# Substitutions in a nanobody against a Pierini chemosensory protein

The target, a chemosensory protein from Pierini (possibly a single domain of it): MKLLLLSSLLVAAVAHKCGYFTTADDHYDVAALLKDPVQVKYHMDCFVGRRICEPFSFSYKKNMPEAIPTACLRCTDGQKHMWNIFLNGLKKDYPTEYLAFQQKYDRHHIFLDDLMKAVKDY

The starting binder, a nanobody (VHH): QVQLQESGGGLVQAGGSLRLSCAASGSIGRIDDMGWYRQAPGKQREFVAISNTYVKVVAGSVKGRFTISRDNAKNTVYLQMNSLEPEDTAVYYCNVYAEDREYWGQGTQVTVSA

The two are predicted to dock like this:
Amino acid sequence: MKLLLLSSLLVAAVAHKCGYFTTADDHYDVAALLKDPVQVKYHMDCFVGRRICEPFSFSYKKNMPEAIPTACLRCTDGQKHMWNIFLNGLKKDYPTEYLAFQQKYDRHHIFLDDLMKAVKDY
Amino acid sequence: QVQLQESGGGLVQAGGSLRLSCAASGSIGRIDDMGWYRQAPGKQREFVAISNTYVKVVAGSVKGRFTISRDNAKNTVYLQMNSLEPEDTAVYYCNVYAEDREYWGQGTQVTVSA
Repeated sequence: MKLLLLSSLLVAAVAHKCGYFTTADDHYDVAALLKDPVQVKYHMDCFVGRRICEPFSFSYKKNMPEAIPTACLRCTDGQKHMWNIFLNGLKKDYPTEYLAFQQKYDRHHIFLDDLMKAVKDY
Repeated sequence: QVQLQESGGGLVQAGGSLRLSCAASGSIGRIDDMGWYRQAPGKQREFVAISNTYVKVVAGSVKGRFTISRDNAKNTVYLQMNSLEPEDTAVYYCNVYAEDREYWGQGTQVTVSA
């Protein structure tokens, strides 16, 4: 199909250049996860490199090196919601894990606050 | 051994410009980020700028005046400092993170006179 459909071309060009992150589930219930310390540790061990990730956890980890510095620029709305719940819950209820996450992905302490602001309404 | 060679510091009048350079050499491996911190007399060392694969960020206090850039072929990071003010006076330190290790330069003095 040629470039004659301006609206379709603009959407395709934006999607091609900007692309959203992929995950195993953009609507996974992170709030429920945060109520289970065993599950929190299980996923955090993958995220911060304490263990080799299985496919589900890796589907999120793979995006973190970009998502965090860019304040989730390429996140879908569902992914932004998951980040909002995850970061706020981790910071509130799992401060040691939040520190480990920060040391891994935001060692200069300049990204996570901006990310939390960027996702706060999702 | 890894070496960070900083250069470009000095004395400049307010409103002037300086360009700092930091070249990483030796067995440093894959570099994840390169950046700059500074420490004024009597103050804590503070973040100035970072460049990594995805972003370049400068501290809010120098936004619009300082620009960070990187030449990956030379493993070199630059800090272009424009519109310098006396409050920018500090020792500027190169900071490099590579292969899960952090490296610091020896520091270069920047002095901005009124």

Residues are numbered sequentially along each chain, without an antibody numbering scheme. Every structure and binding outcome here was computed, and nothing was measured.

The site included the target's helical Pro65, Glu66, Pro69, Thr70 and Phe111 and its loop residues Arg107, His108 and Ile110. The binder's CDR3 met Arg107 through Asn95, Tyr97 and Glu102. Its framework Tyr37 hydrogen-bonded to His108, while framework Phe47 and Ile50 of CDR2 rested against the same loop. Tyr54, Val55 and Val57, also in CDR2, covered the helical residues and Ile110.

Each design was made from, and compared with, the best so far, called the reference.

## Asn95→Phe

Asn95→Phe was predicted to diminish binding sharply. In CDR3, the asparagine had hydrogen-bonded to the target's Arg107, and without it the model could not place the binder reliably. Phenylalanine lacks a polar group to keep that bond and may also have been too bulky.

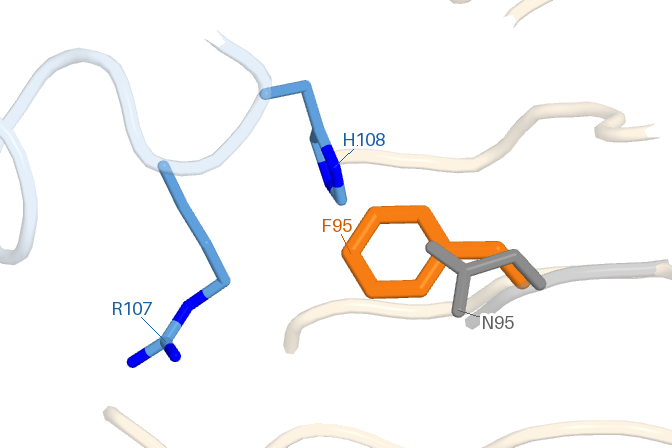
Asn95→Phe beside the target's Arg107 and His108, with the old side chain gray, the new one orange and target residues blue. Each close-up shows one of several predicted models, with close polar atoms joined by dashes; the text goes by what most predictions agree on, which may be fewer bonds.

## Asp33→Val

With Asp33→Val in CDR1, the binder was predicted to bind far more weakly. The aspartate had only grazed the target's Arg107 and His108, yet no dependable complex emerged with valine. A negative charge near the arginine may have mattered more than so light a contact suggested.

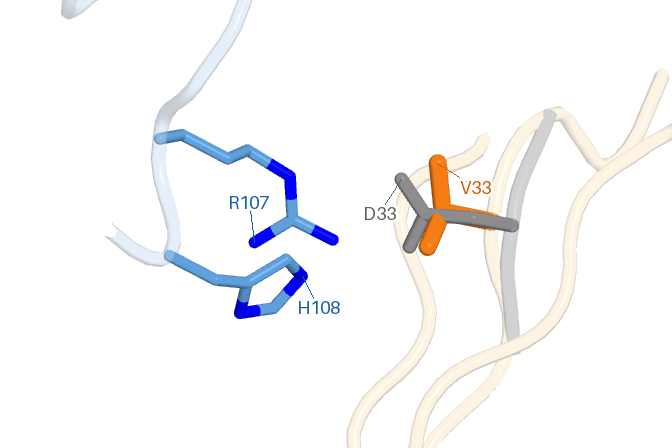
Asp33→Val laid onto the earlier pose, near the target's Arg107 and His108.

## Tyr54→Phe and Tyr97→Thr

Together, Tyr54→Phe and Tyr97→Thr were predicted to bind much worse. The binder's Tyr54 had lain against the target's Pro65 and Glu66, and Tyr97 against Arg107. One position lost a hydroxyl and the other a whole ring, and either could have left the binding mode uncertain.

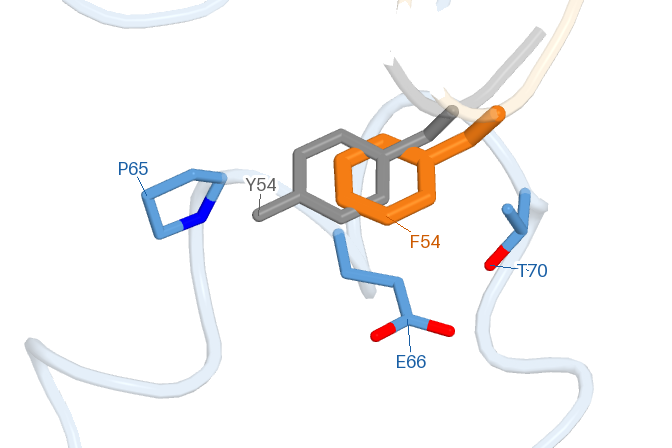
Tyr54→Phe with the target's Pro65, Glu66 and Thr70.

## Tyr97→Phe

Tyr97→Phe left predicted binding essentially unchanged. Phenylalanine leaned on the target's Arg107 as tyrosine had, suggesting that the hydroxyl contributed little. The substitution was not carried forward.

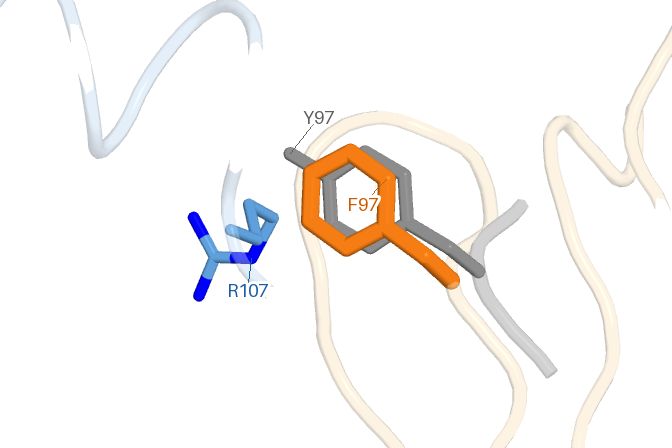
Tyr97→Phe next to the target's Arg107.

## Asp33→Lys

By the model, Asp33→Lys made the nanobody far less likely to bind, and its placement became unreliable. Reversing the charge at the edge of the target's Arg107 and His108 plausibly turned attraction to the arginine into repulsion.

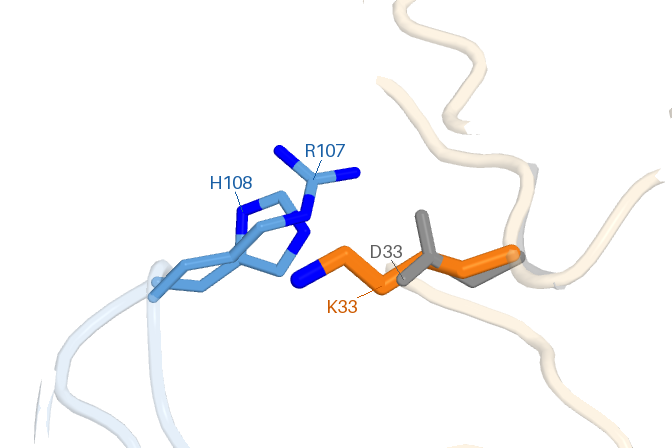
Asp33→Lys superposed on the earlier pose, with the target's Arg107 and His108.

## Asn52→Tyr

Asn52→Tyr in CDR2 was predicted to weaken binding greatly. The asparagine had just brushed the target's Pro69 and Phe111. An aromatic ring might seem to suit those nonpolar neighbours, but no convincing complex formed, perhaps because there was too little room for it.

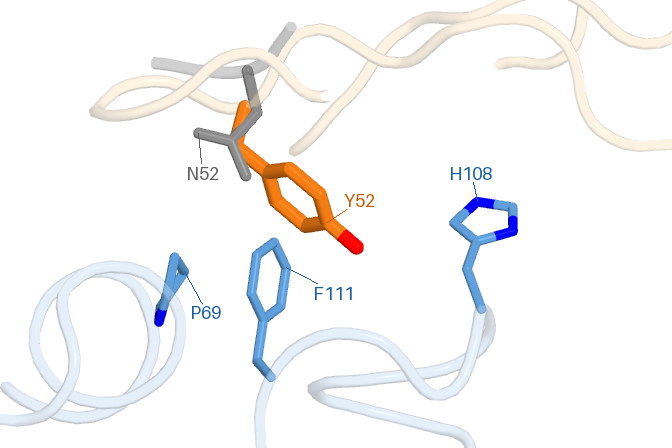
Asn52→Tyr among the target's Pro69, His108 and Phe111.

## Tyr54→Asp and Val96→Ile

The design carrying Tyr54→Asp and Val96→Ile was predicted to bind far worse, with no settled orientation. It gave up the ring lying against the target's Pro65 and Glu66. The binder's Val96, in CDR3, had made no consistent target contact, so any effect there was probably indirect.

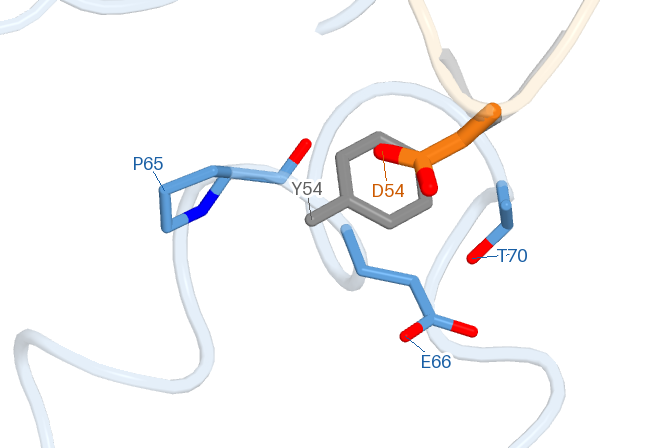
Tyr54→Asp laid onto the earlier pose, by the target's Pro65, Glu66 and Thr70.

## Val55→Ser

Val55→Ser was predicted to diminish binding severely. The valine had nestled against the target's Pro69, Thr70 and Phe111, a largely nonpolar patch. Serine is smaller and polar, which probably explains why the model could no longer seat the binder with confidence.

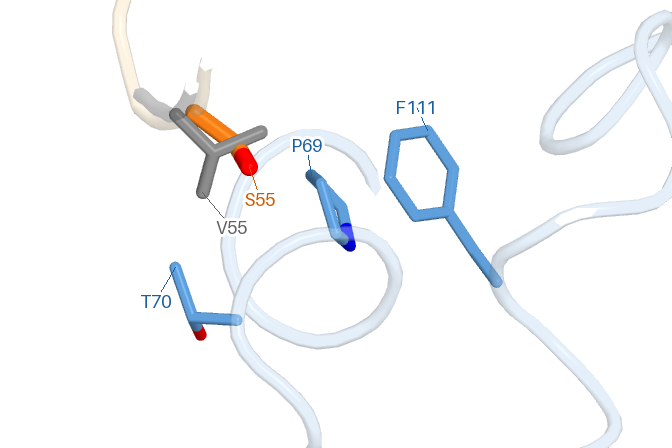
Val55→Ser facing the target's Pro69, Thr70 and Phe111.

## Tyr54→His and Val55→Ser

Combining Tyr54→His with Val55→Ser again gave much weaker predicted binding and no trustworthy complex. These neighbours had spanned the target's Pro65, Glu66, Pro69, Thr70 and Phe111. Since the serine alone was so damaging, little could be learned about the histidine.

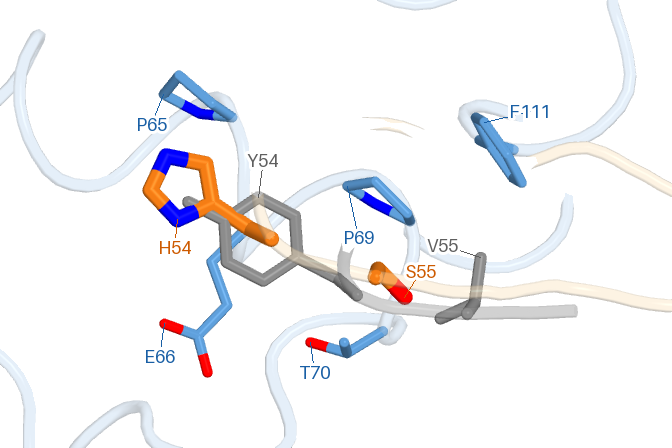
Tyr54→His and Val55→Ser with the target's Pro65, Glu66, Pro69, Thr70 and Phe111.

## Asp33→Asn and Val57→Ser

Asp33→Asn with Val57→Ser was far less likely to bind, by the model. The first removed the charge near the target's Arg107, and the second a nonpolar contact with its Ile110. The binder's position became uncertain, and the two effects could not be separated.

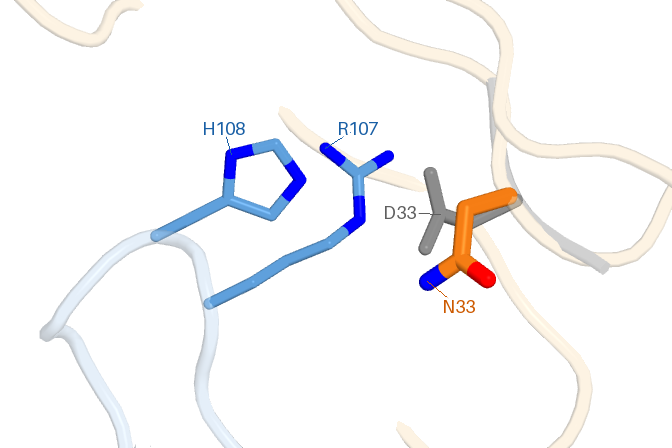
Asp33→Asn overlaid on the earlier pose, near the target's Arg107 and His108.

## Asp33→Ser and Tyr97→Trp

Predicted binding fell steeply with Asp33→Ser and Tyr97→Trp. Both original residues had bordered the target's Arg107, the aspartate only marginally. The lost charge, the larger ring or both may explain why no clear arrangement emerged.

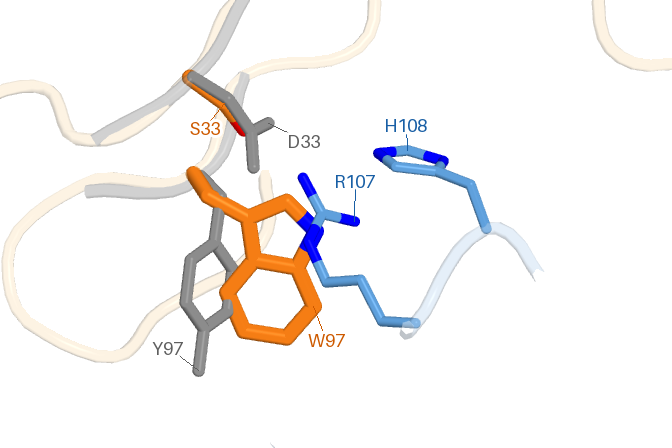
Asp33→Ser and Tyr97→Trp laid onto the earlier pose, around the target's Arg107 and His108.

## Asp33→Trp

Asp33→Trp was predicted to bind far more weakly and could not be placed with any certainty. Tryptophan offered ample surface to the target's Arg107 and His108, but like every earlier replacement here it removed the carboxylate, the likeliest common cause.

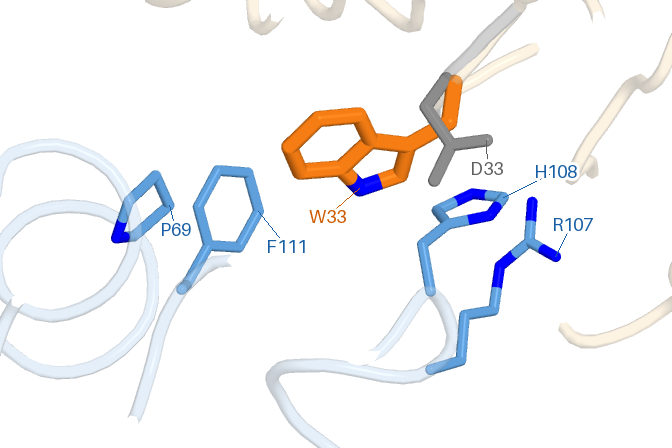
Asp33→Trp superposed on the earlier pose, with the target's Pro69, Arg107, His108 and Phe111.

## Tyr54→Asp

On its own, Tyr54→Asp was predicted to diminish binding greatly, leaving no reliable complex. The loss in the earlier pairing therefore did not require Val96→Ile. Aspartate probably covered the target's Pro65 poorly and may have been repelled by its Glu66.

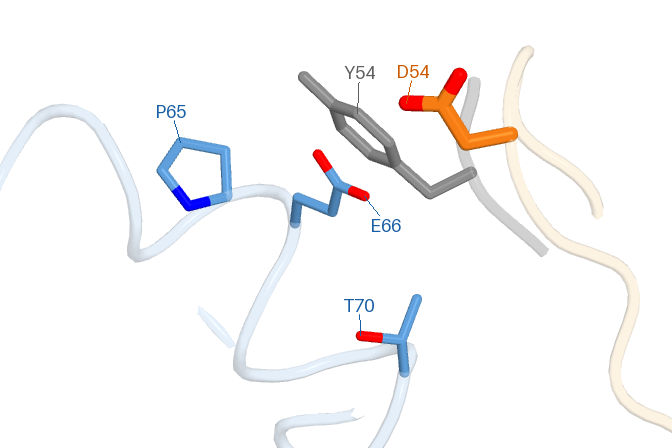
Tyr54→Asp overlaid on the earlier pose, beside the target's Pro65, Glu66 and Thr70.

## Asn95→Thr

Asn95→Thr was predicted to boost binding, and this design became the reference. Threonine hydrogen-bonded to the target's Arg107 just as asparagine had, so that contact alone does not explain the gain. Its compact, β-branched side chain may have held the polar group in place better.

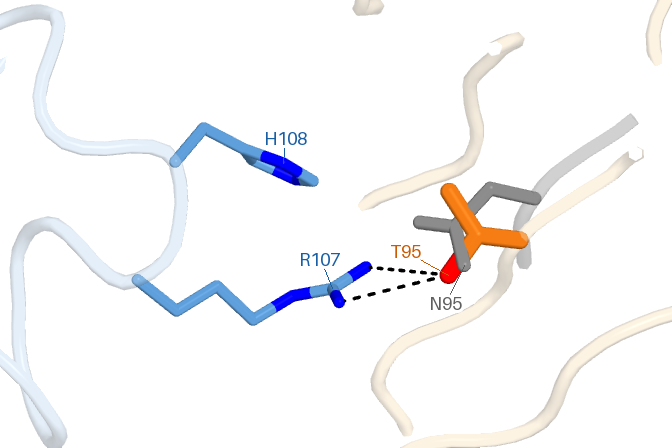
Asn95→Thr next to the target's Arg107 and His108.

## Tyr54→Val and Tyr97→Asp

Added to the Thr95 reference, Tyr54→Val and Tyr97→Asp were predicted to bind much worse. The rings against the target's Pro65, Glu66 and Arg107 were gone, and the binding mode was unresolved. Any attraction between the new aspartate and the arginine apparently did not compensate.

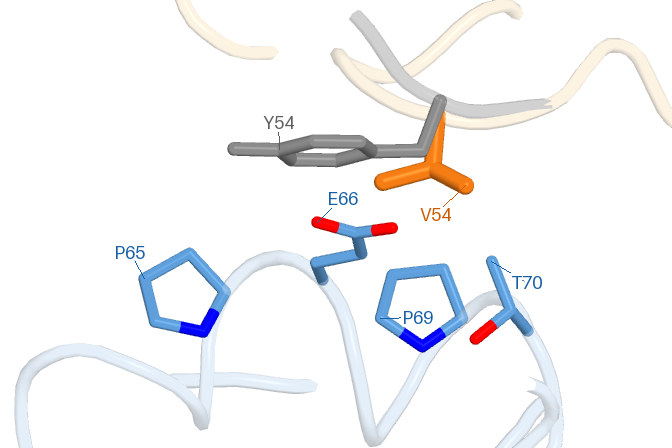
Tyr54→Val laid onto the earlier pose, near the target's Pro65, Glu66, Pro69 and Thr70.

## Asp33→Glu and Tyr97→Met

With Asp33→Glu and Tyr97→Met, the binder was predicted to bind more tightly, and both were carried forward. In the Thr95 reference, Asp33 already formed a salt bridge with the target's Arg107. Glutamate kept it and, with its extra methylene, also lay against and hydrogen-bonded to His108. Methionine took over the tyrosine's contact with Arg107, while the binder's Ile50 gained contacts with the target's Ile110 and Phe111. The longer reach of the acid is a plausible explanation, but neither substitution was tested alone.

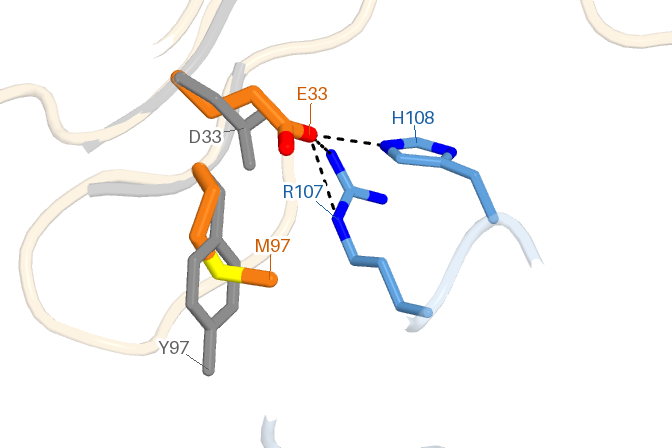
Asp33→Glu and Tyr97→Met with the target's Arg107 and His108, the old binder laid onto the new pose.

## Asn52→Gln

Asn52→Gln was predicted to bind about as well as the reference and was not kept. Asparagine had skimmed the target's Val14, Pro69 and Phe111, whereas glutamine settled against the latter two. A flexible amide seemed to fit where tyrosine had not, though the closer contact brought no clear benefit.

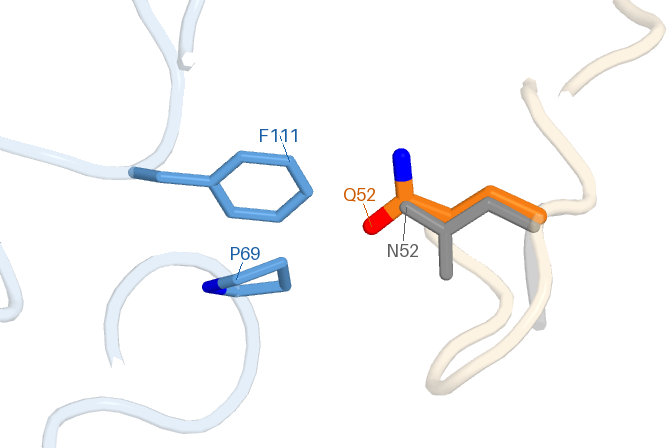
Asn52→Gln against the target's Pro69 and Phe111.

## Val55→Ile and Thr95→Lys

Val55→Ile together with Thr95→Lys was predicted to diminish binding sharply, with no credible placement. The valine had rested on the target's Pro69 and Phe111, and the threonine had hydrogen-bonded to Arg107. Lysine beside arginine is the more obvious suspect, but crowding by isoleucine could not be excluded.

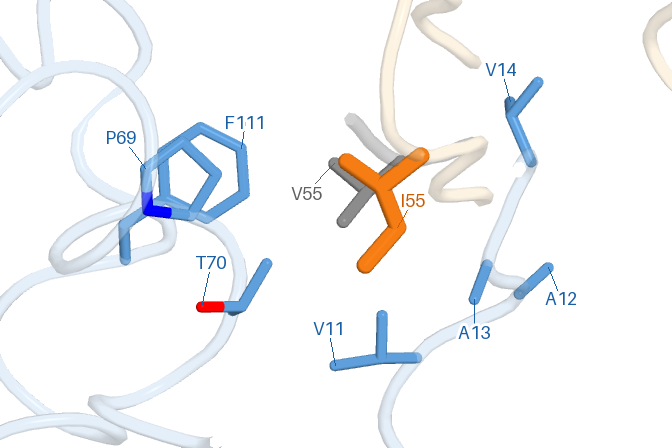
Val55→Ile superposed on the earlier pose, with the target's Val11 to Val14, Pro69, Thr70 and Phe111.

## The final design

The best design carried Asp33→Glu, Asn95→Thr and Tyr97→Met: QVQLQESGGGLVQAGGSLRLSCAASGSIGRIDEMGWYRQAPGKQREFVAISNTYVKVVAGSVKGRFTISRDNAKNTVYLQMNSLEPEDTAVYYCTVMAEDREYWGQGTQVTVSA

It was predicted to bind far better than the starting nanobody, although its interface was modelled with only moderate confidence. Alongside the side-chain contacts, the binder's Tyr54 and Lys56 made backbone-to-backbone hydrogen bonds with the target's Val14 and Ala12, respectively.

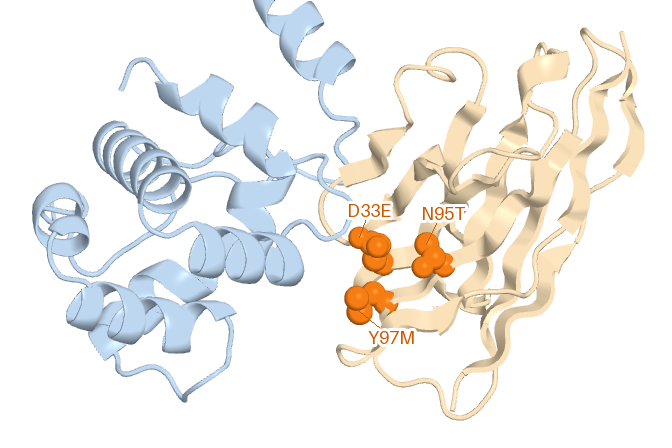
The final complex, with the target pale blue, the binder pale orange and the side chains that differ from the start as orange spheres.

## What this target wants from a binder

The predictions favored surrounding the target's Arg107 with complementary chemistry: an acid at binder position 33, a small hydrogen-bonding residue at 95, preferably threonine, and a largely nonpolar side chain at 97, where tyrosine, phenylalanine and methionine all served. The binder's Glu102 also formed a salt bridge with this arginine, and Tyr37 joined Glu33 in hydrogen-bonding to His108, though neither Glu102 nor Tyr37 was varied.

Across the target's Pro65, Pro69, Ile110 and Phe111, the predictions favored keeping the binder's Tyr54 and Val55, with nonpolar Phe47, Ile50 and Val57 completing the surface. Of these, only positions 54 and 55 were tested singly. Position 52 accepted either amide side chain.

The predictions argued against losing the negative charge at 33, putting an aromatic ring at 52 or 95, or placing aspartate at 54 or serine at 55. Every design that brought a lysine near the target's Arg107 was also predicted to bind far worse.